The starting design is a nanobody (VHH) modelled against Hfq, an RNA chaperone from Caballeronia, where it spans a patch of strands and the neighbouring loops. All structures and outcomes here are predictions, with no measured affinity behind them.

Target sequence: MSGNPNDIQANFLEALVREQKIVWVFLVNGIKLTGQLMSFDQYVLALQSPTGVQVVYKSAVSTVSESHAIVKPRTKERPSRDAA

Starting design: QVQLVESGGGLVQAGGSLRLSCAASGRTSGPLFVGWFRQAPGKEREFVAVVIGNAGRTDYAHSVKGRFTISRDNAKNTVYLQMNSLKPEDTAVYYCAVILDLERPLDAAYWGQGTQVTVSS

In silico complex, binder last:
């Protein structure tokens, strides 16, 4: 459909697709998906993840946000399963 | 299935440069998160650098920032690690990997075979 400047959802998602952003898609069941938003329509998101492209139904989505994740270094909190 | 083949390792004097390549082969499109790791003798494997997404955002371990540059050629499905101002402490086997989760980078989906980099003083 044509762009509606007052459509907050479409404008937000269109920017993420255009800018090739890495996003977090939080599902209502508590799962977090990470990937690049490829496209969307009224009902679904097309998300490229490390394991492939998947369709995510918007009805299952709680939140979509740009991911600002950085690689987490290992901290020395305590030895766990290593042979330390 | 994705196979990763590293190349470009070797012996170099301190202060020198090397460029590593990681070619992804197989039937997959370019992986979303591709990183370099290294493992020195007697040490655990550690993160070096990652390129993120098709737009090519990058992140680096503190110890290599400013000296190493990761880049991606999407047309060749190849990731490069340009290593400048090399130090003996950079001596290690360098591994390319497809990362599943940036918050747990050592839990990679695929690893290359590794390429030896030796920096002599």
């Amino acid at each position: 459909m044509s762009g509606n400047p007052n459509d907050i959802q479409a404008n937000f998602l269109e920017a993420l697709v255009r800018e090739q952003k890495i996003v977090w898609v939080f599902l209502v069941n508590g799962i977090k998906l990470t990937g690049q938003l490829m496209s969307f329509d009224q009902y679904v998101l097309a998300l490229q993840s490390p394991t492939g492209v998947q369709v995510v139904y918007k009805s299952a989505v709680s939140t979509v946000s740009e991911s600002h994740a950085i690689v987490k270094p290992r901290t020395k909190e305590r030895p766990s399963r290593d042979a330390a | 299935q994705v196979q990763l083949v590293e190349s470009g390792g070797g012996l170099v004097q301190a202060g020198g440069s090397l460029r590593l390549s990681c070619a992804a082969s197989g039937r997959t499109s370019g992986p979303l998160f591709v990183g370099w790791f290294r493992q020195a003798p007697g040490k655990e494997r550690e993160f070096v650098a990652v390129v993120i997404g098709n737009a090519g955002r990058t992140d680096y371990a503190h110890s290599v920032k400013g000296r190493f540059t990761i880049s991606r050629d999407n047309a060749k499905n190849t990731v490069y690690l340009q290593m400048n101002s090399l130090k003996p402490e950079d001596t290690a086997v360098y591994y390319c990997a497809v990362i599943l989760d940036l918050e747990r980078p050592l839990d990679a989906a695929y690893w290359g075979q590794g390429t030896q980099v030796t920096v002599s003083s």

Numbering runs sequentially along each chain, not by an antibody scheme, and residues are the binder's unless marked as the target's.

In CDR1, L32 and F33 rest on the surface around target I22 and P50. In CDR2, I52 also meets target I22, N54 makes a backbone hydrogen bond to target Q36, and R57 and D59 bond to the backbone of target A69 and V71, respectively. Framework F47, CDR2's V50 and CDR3's L102 and P105 gather around target V71. L102 also shares a backbone-to-backbone hydrogen bond with target K72, against which E103 lies.

## Step 1: positions 57 and 102

Scoring of R57->K + L102->A places it below the incumbent, here the starting design, in predicted binding. Lysine may not reproduce the hydrogen bond from R57 to target A69, and alanine offers target V71 much less surface than leucine. The variant has no reliable pose, so either loss could be responsible. Neither mutation is kept.

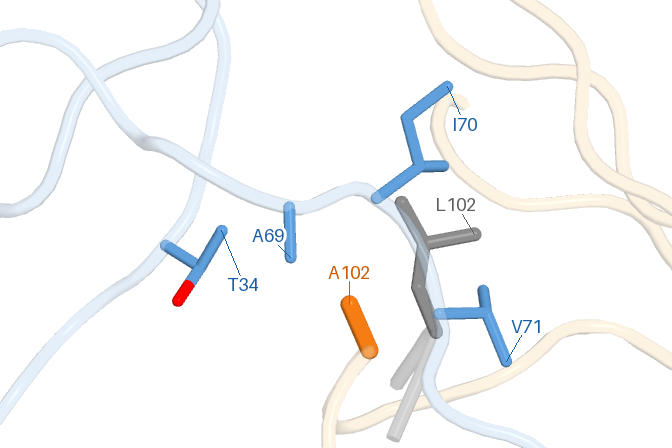
L102->A near target T34, A69, I70 and V71, with the old side chain gray, the new one orange and target residues blue. Throughout, dashed lines are the polar contacts of just the one model drawn; the text follows the consensus of the predictions, so the two can differ.

## Step 2: position 99

With I99->F in place, predicted binding is weaker than for the incumbent. I99, in CDR3, only grazes target P50. A rigid ring might disturb the loop, but the variant cannot be placed confidently enough to tell. Isoleucine stays.

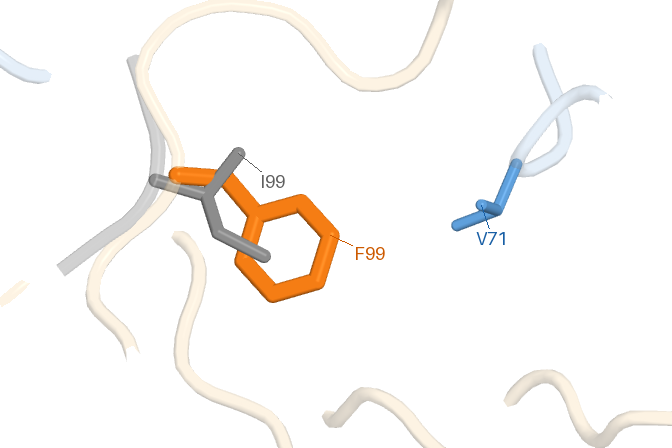
I99->F, shown with target V71.

## Step 3: positions 54, 55, 109 and 110

Against the incumbent, N54->L + A55->G + A109->G + Y110->H is predicted to be better, and all four carry forward. L54 keeps the backbone hydrogen bond to target Q36 and adds packing against target Q36 and M38. G55 lightly brushes target Q20 and Q36, while CDR3 positions 109 and 110 make no lasting contact before or after. Elsewhere, L32 gains target Q48, and V50 and P105 lose their packing against target V71. Leucine's nonpolar surface is a plausible source of the gain, though no mutation is isolated.

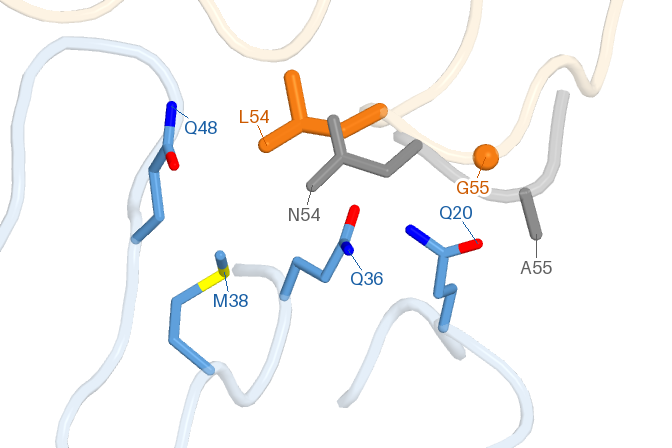
N54->L + A55->G beside target Q20, Q36, M38 and Q48.

## Step 4: positions 52, 55, 109 and 110

The prediction for I52->Y + G55->S + G109->A + H110->Y puts it far below the incumbent, which stands. I52 and G55 make only glancing contacts, I52 with target I22 and V71, but light contact need not mean spare room. Larger side chains may crowd CDR2. With no dependable pose, the two CDR3 reversions cannot be ruled out either.

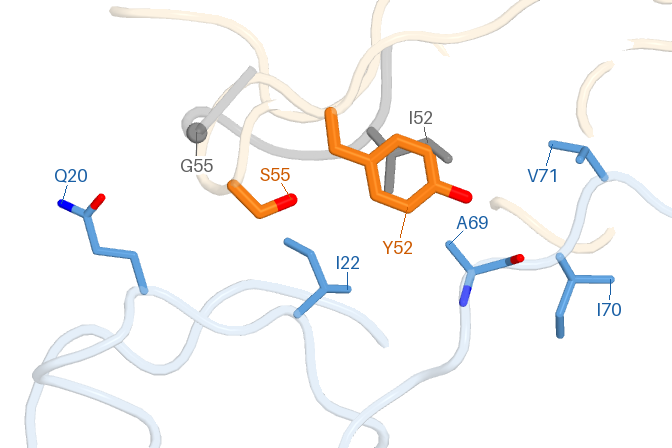
I52->Y + G55->S with target Q20, I22, A69, I70 and V71.

## Step 5: positions 29, 33, 54 and 102

With S29->L + F33->V + L54->Y + L102->T, binding is expected to be far weaker than the incumbent's, and the set is dropped. All three CDRs change, and no clear binding arrangement emerges. Valine removes the ring that covers target I22 and P50, while threonine puts a shorter, more polar group where leucine meets target V71. Both are reasonable suspects, although the added bulk at 29 and 54 may contribute.

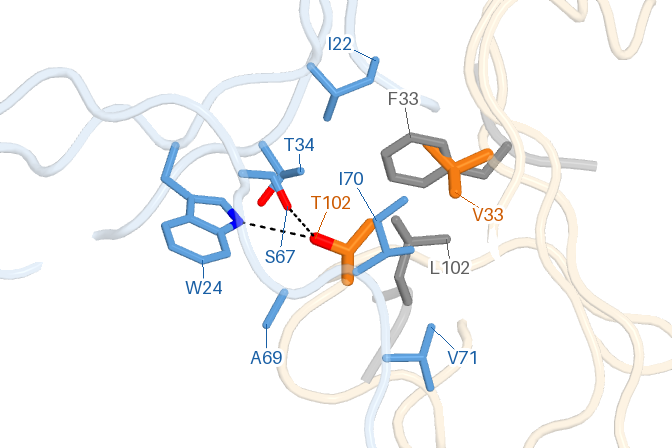
L102->T + F33->V among target residues including I22, W24, T34 and V71.

## Step 6: positions 102 and 105

Compared with the incumbent, L102->G + P105->I is computed to be far worse and is discarded. In the incumbent, L102 lies against target V71 and bonds to the backbone of target K72, which P105 also contacts. Glycine removes a side chain, and both mutations free the backbone. A looser CDR3 might explain why the variant finds no convincing pose.

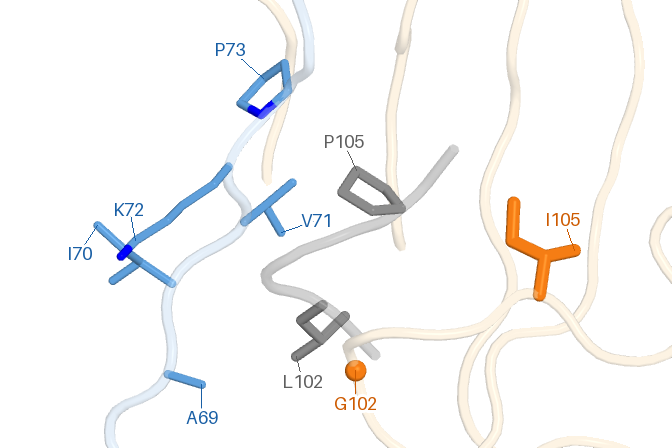
L102->G + P105->I laid onto the earlier design's pose, with target A69 through P73.

## Step 7: position 32

Scoring of L32->F places its predicted binding far below the incumbent's. L32 nestles among target I22, G35, Q36, Q48, S49 and P50. Phenylalanine is also hydrophobic, yet its variant has no trustworthy placement, suggesting that this site fits a branched side chain better than a broad, flat ring. Leucine is retained.

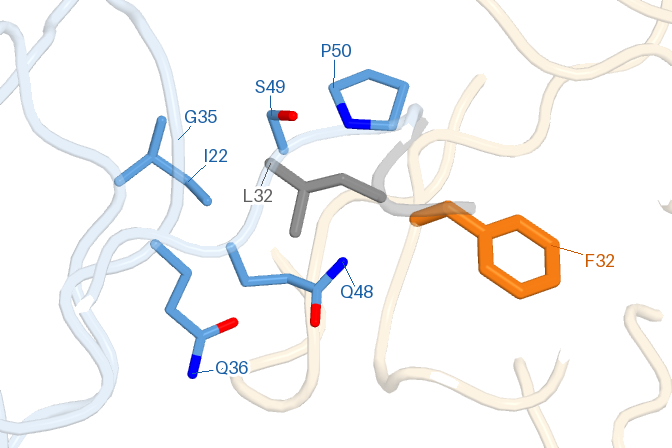
L32->F amid target I22, G35, Q36, Q48, S49 and P50.

## Step 8: positions 29 and 54

With S29->H + L54->N in place, modelled binding is stronger than for the incumbent, and both are adopted. In CDR1, S29 only skims target Q48 and V53, whereas the larger histidine settles against target V53. N54 gives up leucine's packing with target M38 but keeps the backbone bond and packing with target Q36. Its amide adds hydrogen bonds to target Q36 and Q48, natural partners for such a group. Either mutation, or both, could supply the gain.

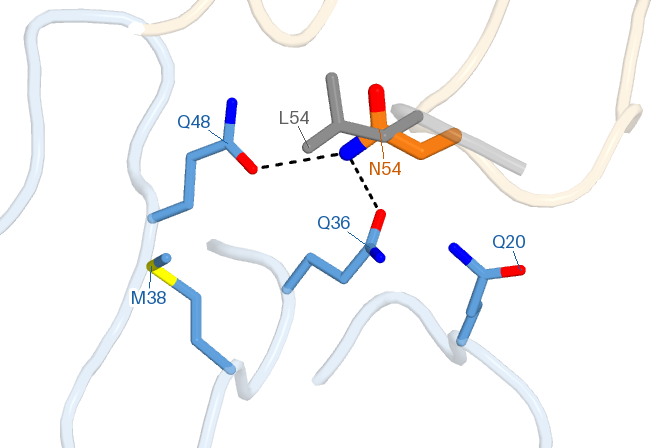
L54->N with target Q20, Q36, M38 and Q48.

## Step 9: position 100

Relative to the incumbent, L100->M is predicted to be worse and is not kept. L100, in CDR3, makes only slight contact with target P50 and T51, while the longer methionine packs against both. More contact accompanies a poorer result, so the contacts do not explain it.

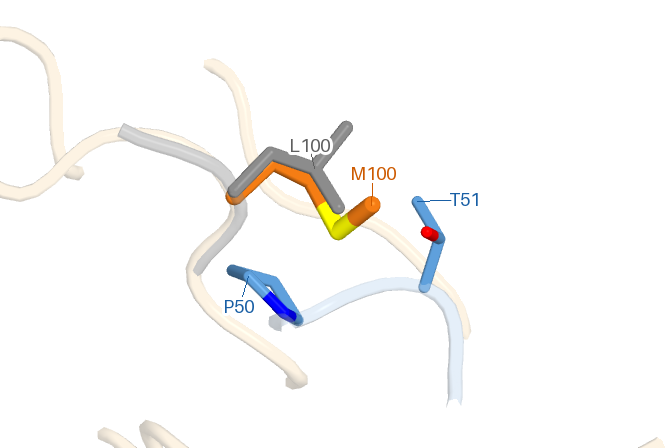
L100->M beside target P50 and T51.

## Step 10: position 100

The computed ranking places L100->F below the incumbent. The ring leans on target T51, yet brings no benefit. Both replacements add packing and lose ground, perhaps because leucine better suits the loop's own shape. L100 remains.

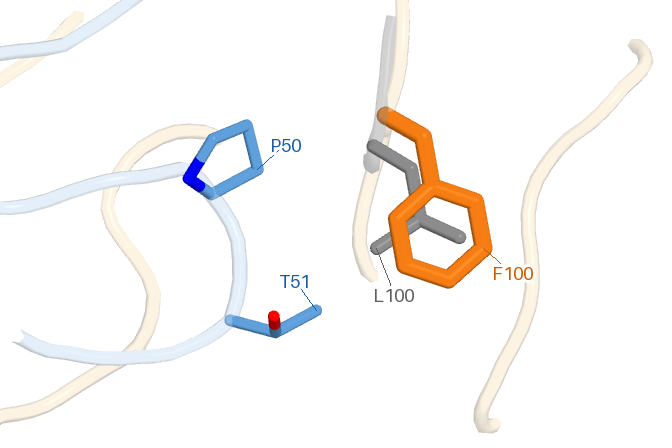
L100->F beside target P50 and T51.

## Step 11: positions 32, 54, 59 and 106

With L32->N + N54->M + D59->E + L106->V, predicted binding is far weaker than for the incumbent, and none is retained. Asparagine brings a polar amide to the site between target I22 and P50, and methionine lacks the amide that bonds to target Q36 and Q48. The other mutations lengthen D59, beside target V71, and shorten CDR3's L106, beside target R74. The variant's pose is uncertain and the effects cannot be separated, though step 7 makes position 32 a suspect.

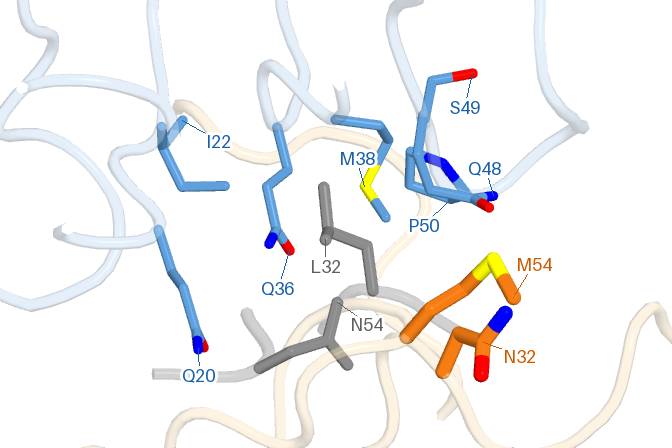
L32->N + N54->M with target residues including I22, Q36, Q48 and P50.

## Step 12: positions 103 and 106

Set against the incumbent, E103->D + L106->E comes out far worse in prediction, so this CDR3 pair is dropped. E106 gains a salt bridge to target R74, but the shorter D103 scarcely reaches target K72. The pose also shifts. V50 and P105 regain target V71, and D59 trades packing there for a hydrogen bond to its backbone. Meanwhile N54 loses its bond to target Q48, and P105 its packing with target K72. A new charge pair apparently does not make up for the wider rearrangement.

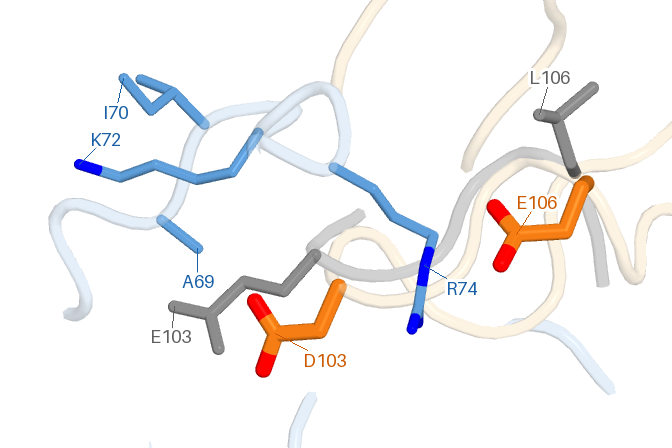
E103->D + L106->E with target A69, I70, K72 and R74.

## Step 13: positions 29 and 31

Scoring of H29->S + P31->N puts it far below the incumbent in expected binding, and both are set aside. Serine removes the ring that meets target V53. P31 has no consistent target contact, but proline may brace CDR1 just ahead of L32 and F33. Earlier designs dock with S29 and this one has no secure pose, which points tentatively toward the lost proline.

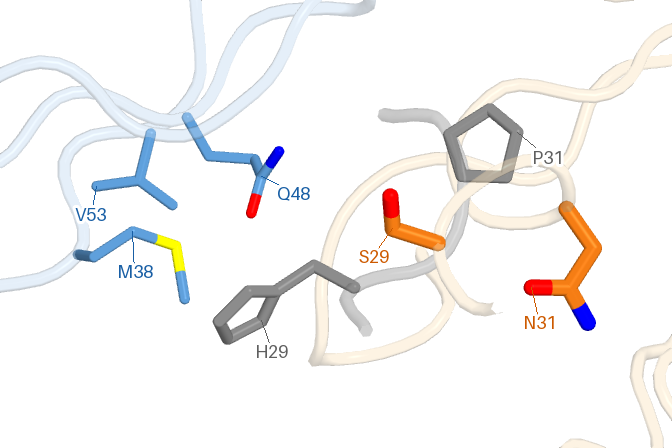
H29->S + P31->N with target M38, Q48 and V53.

## Step 14: position 54

With N54->F in place, binding is predicted to be stronger, and this variant becomes the incumbent. The side-chain hydrogen bonds disappear, but the backbone bond to target Q36 survives and another forms to target Q20. The ring lies against target Q36 and Q48. Glutamines offer flat amides and methylene groups as well as hydrogen bonds, so this packing, together with the new backbone bond, plausibly outweighs what asparagine provides.

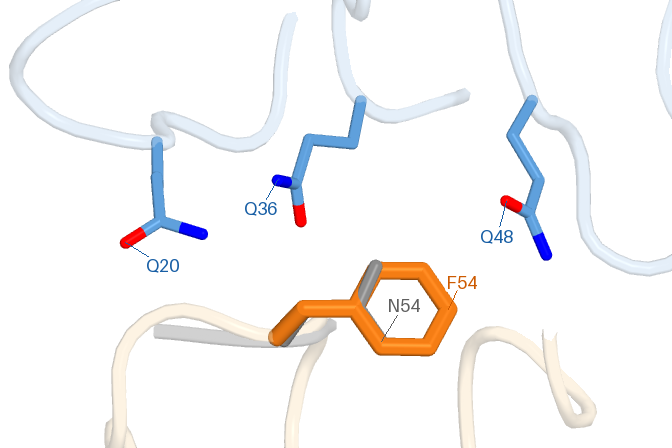
N54->F beside target Q20, Q36 and Q48.

## Step 15: positions 29 and 104

Versus the incumbent, H29->I + R104->H is computed to be far worse and is not adopted. H29 now only brushes target M38 and Q48, and R104 in CDR3 has no stable target contact. These sparse contacts do not explain so large a drop, and the variant yields no reliable structure of the complex.

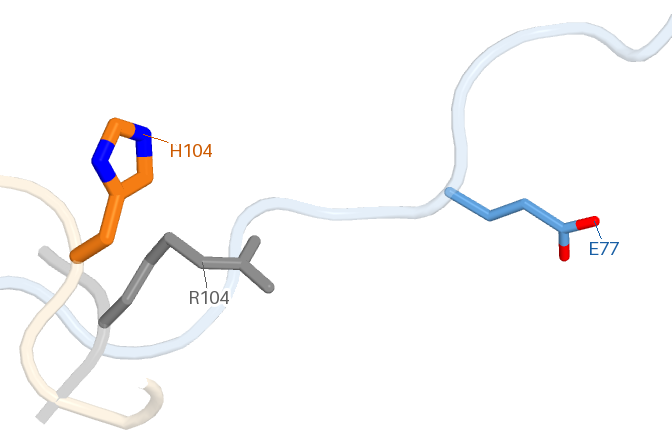
R104->H, shown with target E77.

## Step 16: position 55

The prediction for G55->H places it far below the incumbent, so glycine stays. G55 sits just within reach of target Q20 and Q36. Alanine fits here in the starting design, but a bulky ring may crowd the target or distort CDR2 beside F54. Without a well-defined pose, this remains an inference.

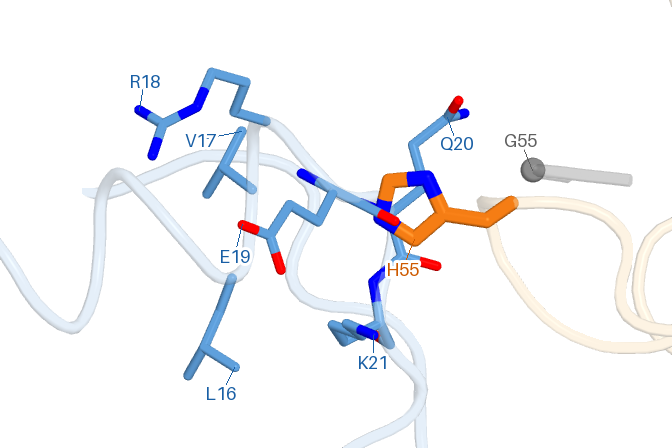
G55->H laid onto the earlier design's pose, with target L16 through K21.

## The final design

The best design is that of step 14, predicted to bind far better than the start and modelled with a confident interface. It carries S29->H + N54->F + A55->G + A109->G + Y110->H.

Final sequence: QVQLVESGGGLVQAGGSLRLSCAASGRTHGPLFVGWFRQAPGKEREFVAVVIGFGGRTDYAHSVKGRFTISRDNAKNTVYLQMNSLKPEDTAVYYCAVILDLERPLDAGHWGQGTQVTVSS

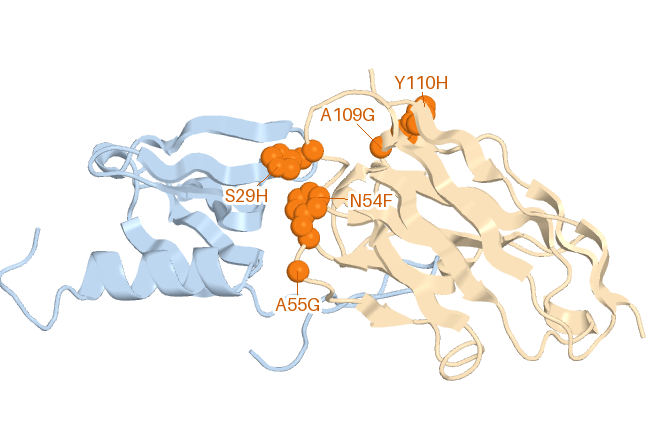
The final complex, with the target pale blue, the binder pale orange and side chains that differ from the start as orange spheres.

## What this target wants

The predictions favor closely fitted hydrophobic contact around target I22 and P50, supplied by L32 and F33 with support from I52 and L100. Leucine is preferred to phenylalanine at 32, and to both methionine and phenylalanine at 100. At 54, they favor phenylalanine over asparagine, with its ring against target Q36 and Q48 and backbone bonds to target Q20 and Q36. Its neighbour at 55 is best kept small.

Along target V71, K72 and P73, the favored design uses F47, D59, L102, E103 and P105, combining packing with a backbone hydrogen bond from L102. Support for keeping the last four, like that for H29, P31 and F33, comes only from contacts and combined mutations, and F47 is never varied.

The predictions disfavor bulky rings at 32, 55, 99 and 100 and, less certainly, trimming L102 or E103 or replacing the prolines at 31 and 105. Extra packing or a new salt bridge is not enough reason to prefer a variant, since both also appear in designs predicted to bind more weakly.